Client: What is the target, and where is its site?

Consultant: It is phosphinothricin acetyltransferase, a herbicide-inactivating enzyme. The site is a helix and nearby loops. Every structure and outcome here is predicted; none comes from measurement.

Client: The target sequence is MTTQHVIRDATEADLAAIVEIYNHAVEHTTAIWNEALIDVDNRRAWLELRRARGFPVLVAEVDGRVAGYASYGDWRSFDGYRHTVEHSVYIDKDHRGAGLGKALMLALIERAKAGNVHVMIAAIEAGNAASIALHEKLGFHLVGIHREVGTKFGRWLDLAAMELMIAR

The starting minibinder, our first working design, is GDIEEILRLLEDFADMRSDDPESVFRVILREVRKANTREEKERFAKLMRILARLLASQHRQGKMSDEEFEDYKRKIERGERELFER

Backbone model:
């Protein structure tokens, strides 16, 4: 059975769900290499900041519920990097394996094309083979592995750097 | 002062890559004092409100004392008044 979903811009009504997905990623996964939890005020500020820069925040909605979100922002701060973005994508724990990550990423890439993005960077914990495989299918290529540059859950983590050339 | 610098500093604070809201406040205030057009003033007022929201978040999570939070609130209110009373 095909999972029906809608990909759309986030609104303030989505922030509670975004917070739940973010905090789950912090507490239970290697997707976010930070231990601090956030609240709705934090993500409201974040949403405003992304909008001020013209960066999209997209949600995947399934049966009226937010099941994932994705965004991109600056990769690095010096002005010469202004055409390069780094993205993140997060899927609600109860909706993984249903193609939502791919759907969000395809929509985000279309926004990047419209936004004159030249390169999109992915930074993925190297043991996340499913994410790496998805990104390869979307046209990202592996640039390299930064060994032991992060730590979480009492162990060293490797970072897979991947990139997609957007513009033509 | 570059608005892009302020936006990046605020995002770093929001994602807890920085714990120095005083530096962000100083950069915003410096640019507030240079604002001339209504559009510029409204933009910096919005940035001050974003900082206030992030500080409230940190305070609610126990990362800031009541006294520190009240001090930052007063600084933000003063900065907003400077935008529209000058």
């Amino acid at each position: 059975m095909t999972t029906q979903h809608v990909i759309r811009d986030a609104t303030e009504a989505d922030l509670a769900a975004i917070v739940e997905i973010y905090n789950h990623a912090v507490e239970h996964t290697t997707a976010i290499w930070n231990e601090a939890l956030i609240d709705v005020d934090n993500r409201r500020a974040w949403l405003e900041l992304r909008r001020a820069r013209g960066f999209p925040v997209l949600v995947a909605e399934v049966d009226g519920r937010v099941a994932g979100y994705a965004s991109y922002g600056d990769w690095r701060s010096f002005d010469g990097y202004r055409h390069t973005v780094e993205h993140s994508v997060y899927i609600d724990k109860d909706h993984r394996g249903a193609g939502l990550g791919k759907a969000l990423m395809l929509a985000l890439i279309e926004r990047a094309k419209a936004g004159n993005v030249h390169v999109m960077i992915a930074a993925i914990e190297a043991g996340n083979a499913a994410s790496i495989a998805l990104h390869e299918k979307l046209g990202f290529h592996l640039v390299g592995i930064h060994r032991e540059v992060g730590t979480k859950f009492g162990r060293w983590l490797d970072l897979a750097a991947m990139e997609l050339m957007i513009a033509r | 002062g570059d608005i892009e610098e302020i936006l990046r500093l605020l995002e770093d604070f929001a994602d807890m890559r920085s714990d120095d809201p005083e530096s962000v406040f100083r950069v915003i205030l410096r640019e507030v004092r240079k604002a001339n057009t209504r559009e510029e003033k409204e933009r910096f007022a919005k940035l001050m409100r974003i900082l206030a929201r992030l500080l409230a978040s940190q305070h609610r999570q126990g990362k800031m004392s009541d006294e520190e939070f009240e001090d930052y609130k007063r600084k933000i209110e003063r900065g907003e008044r400077e935008l529209f009373e000058r």

The first trial changes binder alanine 14 to serine, serine 57 to glutamine and arginine 60 to glutamate. Ala14 and Ser57 hydrogen-bond to target Asn42 and Asp39 respectively, and Arg60 forms salt bridges with target Asp39 and Asp41. Is this variant expected to bind less well?

Consultant: Yes, much weaker binding is predicted, with no reliable pose. Glutamate facing two aspartates plausibly repels them, though the mutations aren't separated.

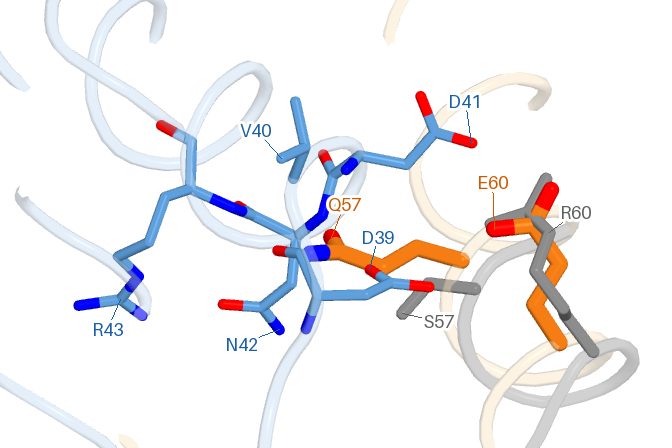
Serine 57 to glutamine and arginine 60 to glutamate, overlaid on the earlier pose near target Asp39, Asp41 and Asn42, with old side chains gray, new ones orange and target residues blue. Each close-up shows one of several predicted models, with close polar atoms joined by dashes; the description keeps to bonds found in a majority of the models.

Client: Binder Arg53 lies against target Asp41, Arg44 and Ala45 and pairs with Glu48. Briefly: arginine 53 to tyrosine and binding?

Consultant: No predicted effect. The ring touches target Asp41 and Arg44. Losing the salt bridge may be offset by removing repulsion from Arg44.

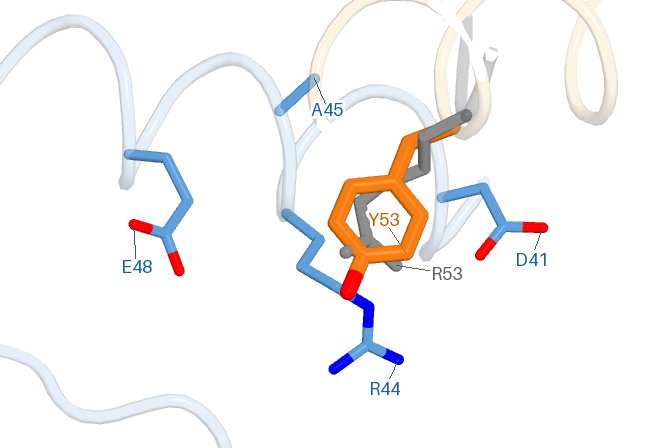
Arginine 53 to tyrosine, beside target Asp41, Arg44, Ala45 and Glu48.

Client: Evaluate methionine 16 to leucine, arginine 53 to aspartate and serine 57 to tyrosine. Met16 touches target Ala36; the others contact the target's Asp39 to Glu48 stretch. Better, worse or equivalent?

Consultant: A far worse binder is predicted, and no convincing complex forms. Aspartate amid acidic target residues, or tyrosine crowding a serine's space, could be responsible.

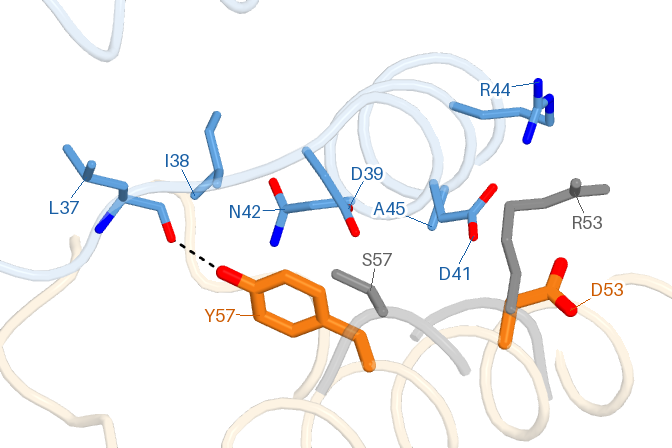
Serine 57 to tyrosine and arginine 53 to aspartate, near target Asp39, Asp41 and Arg44.

Client: Binder Leu9 has no lasting target contact. Which better describes the predicted binding after leucine 9 to methionine: stronger or weaker?

Consultant: Neither; predicted binding is equivalent. Methionine also stays off the target, though binder Glu4 loses its salt bridge to target Arg53.

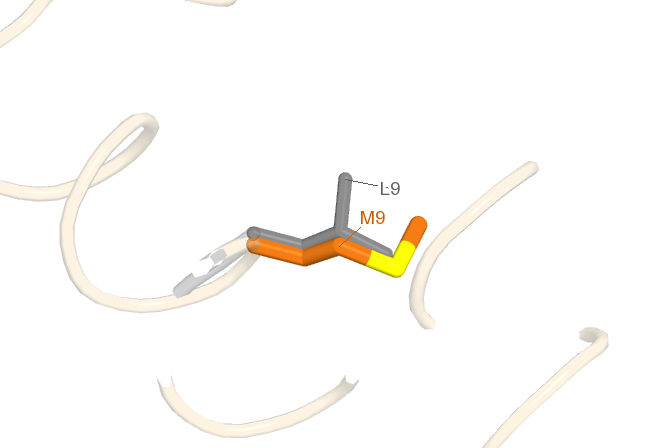
Leucine 9 to methionine, with no target residue close enough to draw.

Client: Binder Ile50 rests on target Glu48 and Leu49. Is isoleucine 50 to valine harmful or helpful?

Consultant: Roughly neutral, by prediction. Valine keeps both contacts and adds target Ala45, so a smaller hydrophobic group apparently suffices.

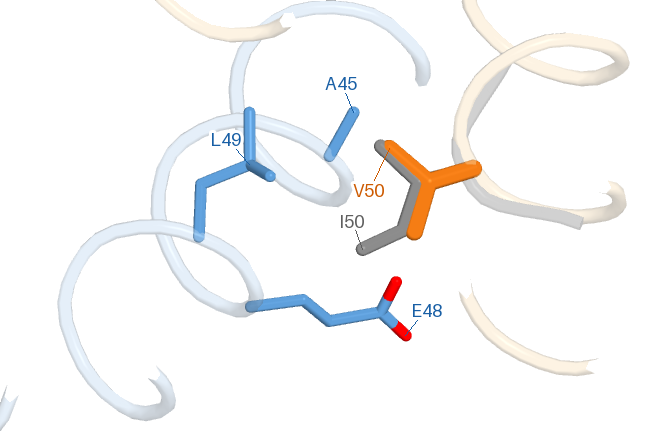
Isoleucine 50 to valine, against target Ala45, Glu48 and Leu49.

Client: Take arginine 8 to histidine, isoleucine 50 to leucine and arginine 53 to threonine. Arg8 hydrogen-bonds to target Ser77's backbone; the other two meet the target helix around Glu48. Would predicted binding suffer?

Consultant: No, it is expected to hold steady. His8 touches target Ser77, Leu50 covers Ala45, Glu48 and Leu49, and Thr53 reaches only Asp41. Neither arginine seems essential.

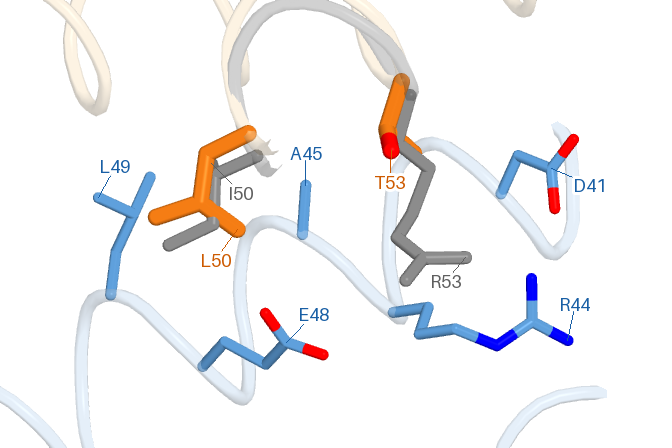
Arginine 53 to threonine and isoleucine 50 to leucine, near target Asp41, Glu48 and Leu49.

Client: Binder Asp15 forms a salt bridge with target Arg43. Is the aspartate 15 to glutamate variant expected to bind less well?

Consultant: No, better binding is predicted. Glutamate keeps the bridge and adds a hydrogen bond to target Trp46, probably because its extra methylene extends its reach. This becomes the working design.

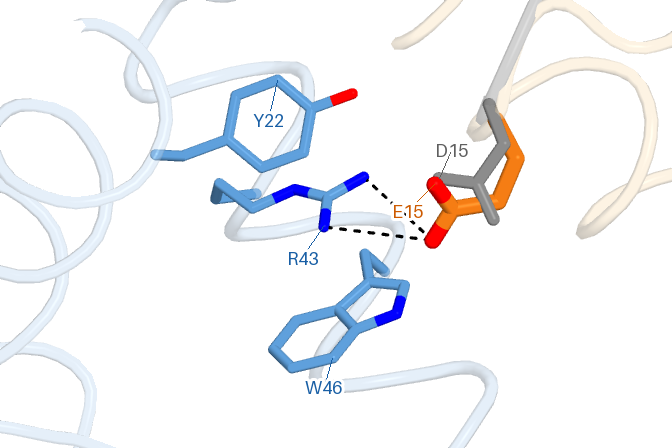
Aspartate 15 to glutamate, near target Tyr22, Arg43 and Trp46.

Client: Binder Leu7 touches target Ala52 and Arg53, Leu10 touches Leu49, and Met16 touches Ala36. Briefly: leucine 7 to methionine, leucine 10 to glutamine, methionine 16 to tryptophan, and binding?

Consultant: Together they are predicted to impair it severely, leaving no dependable pose. A polar group against target Leu49 or tryptophan's bulk might explain it.

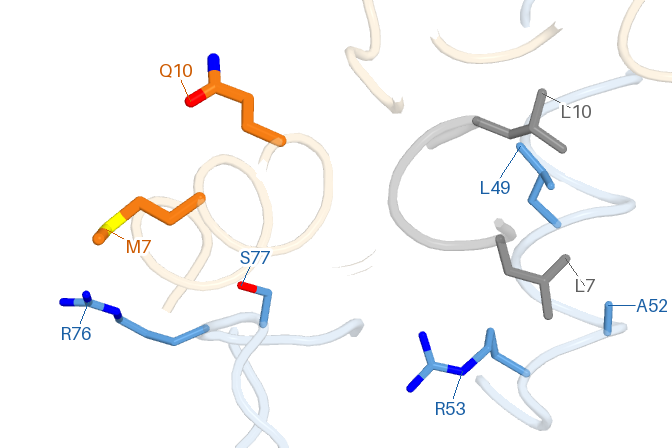
Leucine 7 to methionine and leucine 10 to glutamine, overlaid on the earlier pose near target Leu49, Ala52 and Arg53.

Client: Evaluate arginine 53 to tyrosine again, now alongside Glu15. The arginine still pairs with target Glu48 and lies near Arg44.

Consultant: Equivalent, in the prediction. Tyrosine covers target Asp41, Arg44 and Ala45, again seemingly trading one attraction for relief from one repulsion.

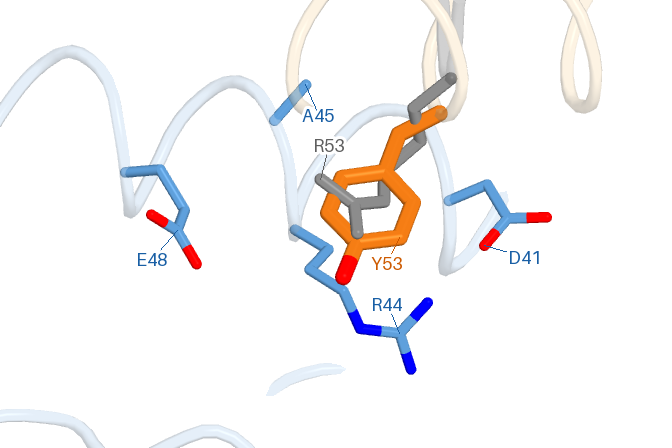
Arginine 53 to tyrosine, near target Asp41, Arg44, Ala45 and Glu48.

Client: Binder Leu51, in the third helix, makes no consistent target contact. Is leucine 51 to asparagine predicted to give a stronger or weaker binder?

Consultant: A much weaker one is predicted, without a credible pose. Interface contacts don't explain this; the leucine may support the binder's own fold.

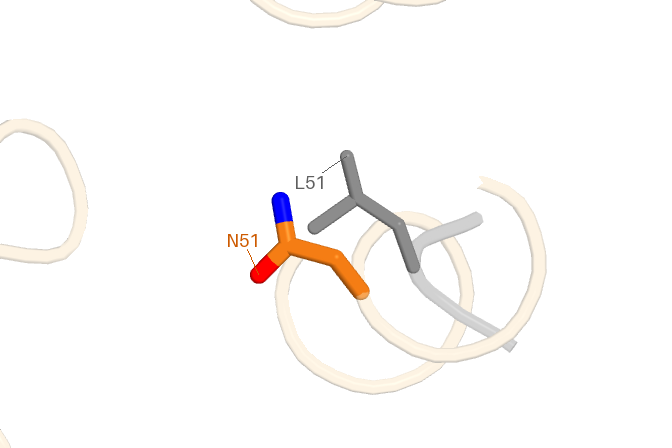
Leucine 51 to asparagine, with no target residue near enough to show.

Client: Binder Leu54 sits on target Ala45. Is leucine 54 to arginine harmful or helpful?

Consultant: Very harmful, by prediction, with no settled pose. A long, charged side chain probably cannot fit against that small nonpolar spot.

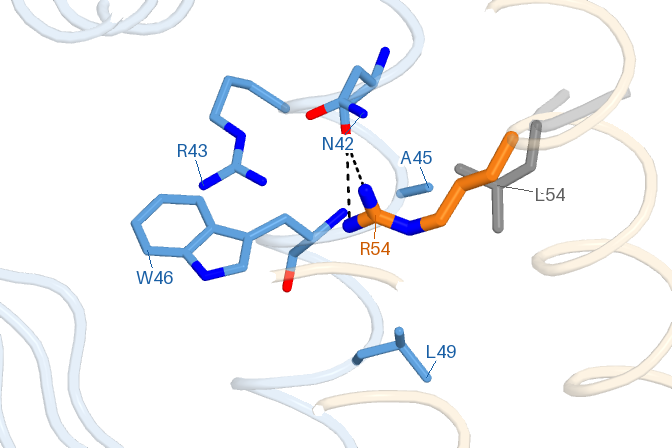
Leucine 54 to arginine, near target Asn42, Ala45, Trp46 and Leu49.

Client: Binder Arg8 now just touches target Ser77. With arginine 8 to lysine, would predicted binding suffer?

Consultant: No, it is expected to hold. Lysine hydrogen-bonds to target Ser77's backbone but lies against the like-charged target Arg53, and these may cancel.

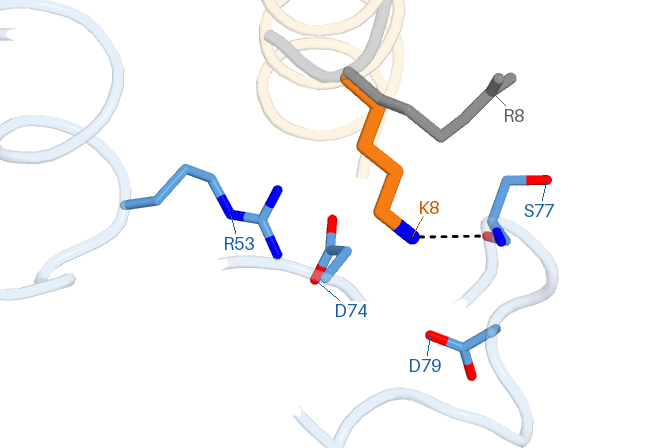
Arginine 8 to lysine, near target Arg53, Asp74 and Ser77.

Client: Consider glutamate 4 to methionine, arginine 53 to tyrosine and glutamine 61 to phenylalanine. Glu4 touches target Arg53, binder Arg53 pairs with target Glu48, and Gln61 grazes target Leu37, Ile38 and Asp39. Is this variant expected to bind less well?

Consultant: No, better binding is predicted, and all three enter the working design. Met4 lies against target Arg53, Tyr53 covers Asp41, Arg44 and Ala45, and Phe61 settles onto Leu37, Ile38 and Asp39. Tyrosine alone was neutral, so an aromatic ring on that partly hydrophobic loop is a plausible contributor, though it is never isolated.

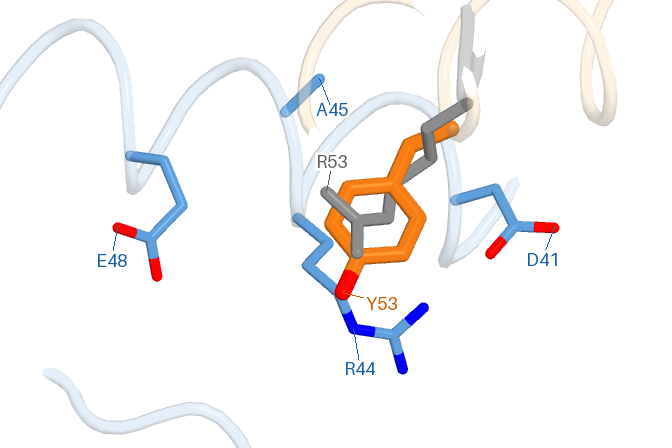
Arginine 53 to tyrosine, alongside target Asp41, Arg44, Ala45 and Glu48.

Client: Binder Leu7 touches target Arg53, Glu11 pairs with Arg50, and Ser57 hydrogen-bonds to Asp39. Briefly: leucine 7 to tyrosine, glutamate 11 to methionine, serine 57 to glutamine, and binding?

Consultant: They are predicted to impair it. Tyr7 touches target Ala52 and Arg53, Met11 touches Trp46, Leu49 and Arg50, and Gln57 hydrogen-bonds to Asn42 instead. The added packing may not repay the lost salt bridge and Asp39 bond.

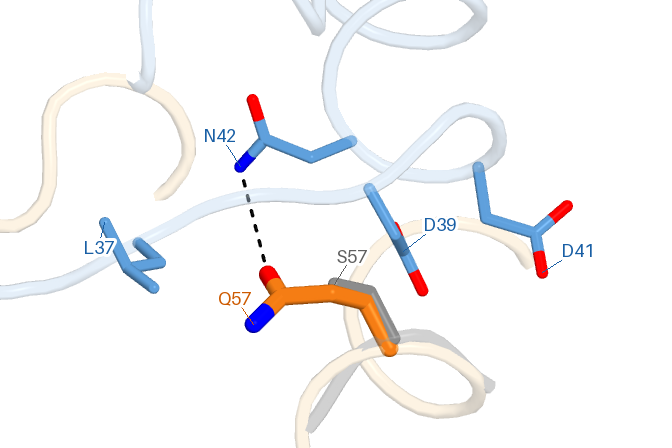
Serine 57 to glutamine, near target Leu37, Asp39, Asp41 and Asn42.

Client: Evaluate leucine 7 to isoleucine, arginine 33 to lysine and glutamate 70 to lysine. Only Leu7 steadily contacts the target, at Arg53.

Consultant: Predicted binding is equivalent. Isoleucine keeps that contact and both lysines stay clear. Binder Glu11 trades its bridge to target Arg50 for contact with Leu49, so that bridge may be dispensable.

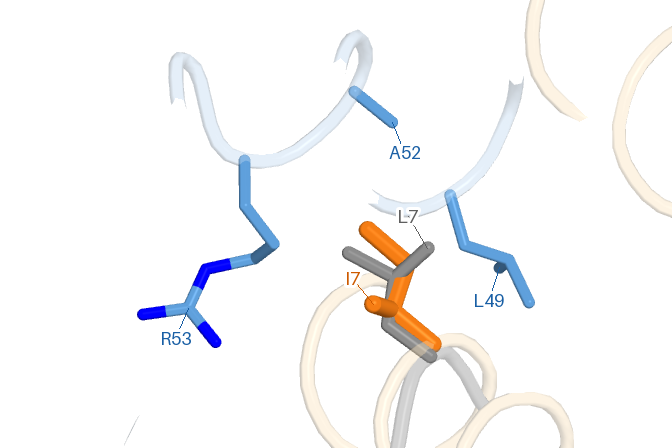
Leucine 7 to isoleucine, near target Leu49, Ala52 and Arg53.

Client: Next come glutamate 15 to isoleucine, serine 57 to valine and lysine 63 to methionine. Glu15 bonds with target Arg43 and Trp46, Ser57 with Asp39, and Lys63 brushes Ala36. Is predicted binding stronger or weaker?

Consultant: Far weaker, by prediction, with no trustworthy pose. Hydrophobic side chains at 15 and 57 cannot make those polar bonds, a likely cause.

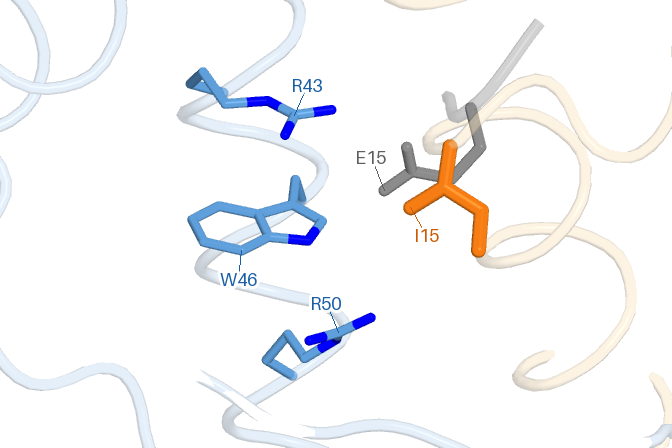
Glutamate 15 to isoleucine, near target Arg43, Trp46 and Arg50.

Client: Binder Leu10 rests on target Leu49. Is leucine 10 to glutamine, by itself, harmful or helpful?

Consultant: It is predicted to be very harmful, and no clear pose emerges. The leucine pair probably forms a hydrophobic anchor that an amide cannot replace. This mutation could also account for the earlier loss with the trio containing it.

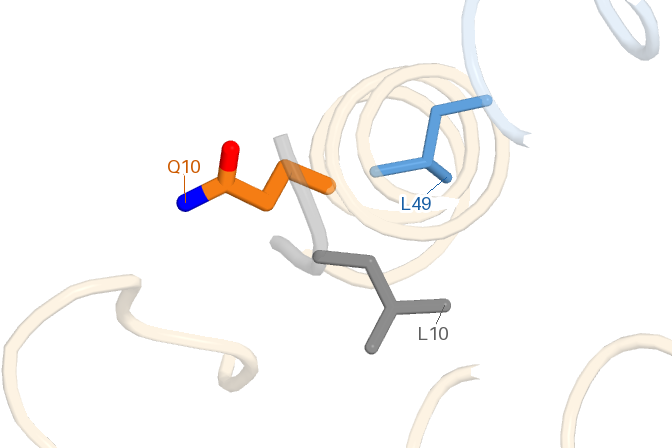
Leucine 10 to glutamine, overlaid on the earlier pose beside target Leu49.

Client: Take methionine 4 to serine, glutamate 15 to alanine and tyrosine 53 to alanine. Met4 touches target Arg53, Glu15 holds Arg43 and Trp46, and Tyr53 covers Asp41, Arg44 and Ala45. Would predicted binding suffer?

Consultant: Yes, it is expected to suffer greatly. Ser4 loses steady contact, while Ala15 and Ala53 merely skim target Asn34 and Asp41 respectively. The short side chains presumably give up packing and polar bonds together.

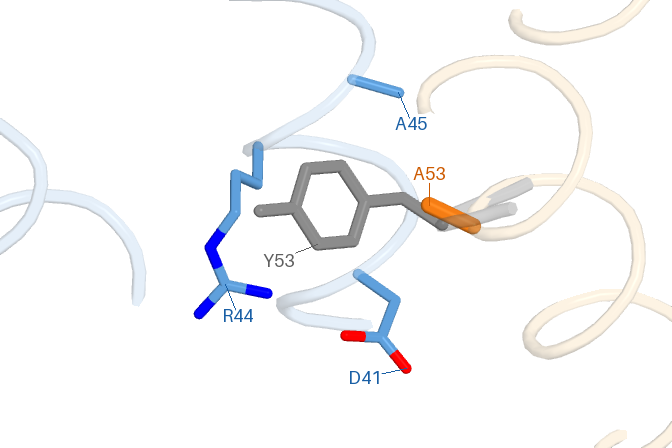
Tyrosine 53 to alanine, near target Asp41, Arg44 and Ala45.

Client: Which design is best overall?

Consultant: The one carrying Met4, Glu15, Tyr53 and Phe61, which has a confidently modelled interface and better predicted binding than the start. Its sequence is GDIMEILRLLEDFAEMRSDDPESVFRVILREVRKANTREEKERFAKLMRILAYLLASQHRFGKMSDEEFEDYKRKIERGERELFER

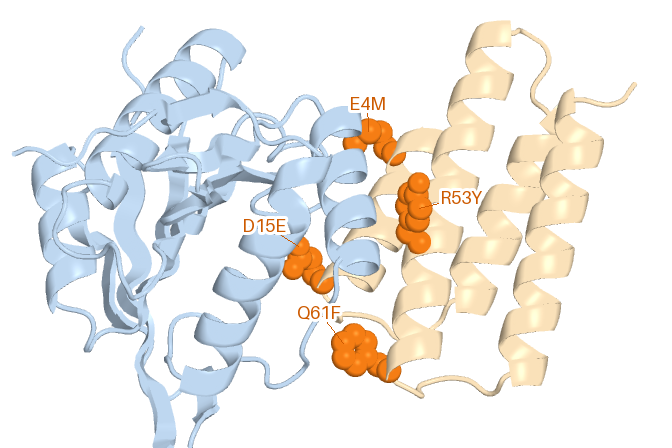
The final complex, with target pale blue, binder pale orange and side chains that differ from the start as orange spheres.

Client: What does this target want from a binder?

Consultant: The predictions favor a hydrophobic center with complementary polar groups around it. Binder Leu10 covers target Leu49, Leu54 covers Ala45, and position 50 accepts isoleucine, valine or leucine. At 15, glutamate is preferred to aspartate, reaching both target Arg43 and Trp46.

On evidence from combined mutations only, they also favor a small hydrogen-bond donor at 57 for target Asp39, arginine at 60 for Asp39 and Asp41, and Phe61 against Leu37 and Ile38, accompanied by Met4. Binder positions 8 and 53 are more forgiving.

They disfavor polar or charged replacements for binder Leu10, Leu51 and Leu54, and probably also acids facing the target's acidic patch or nonpolar side chains at 15 and 57.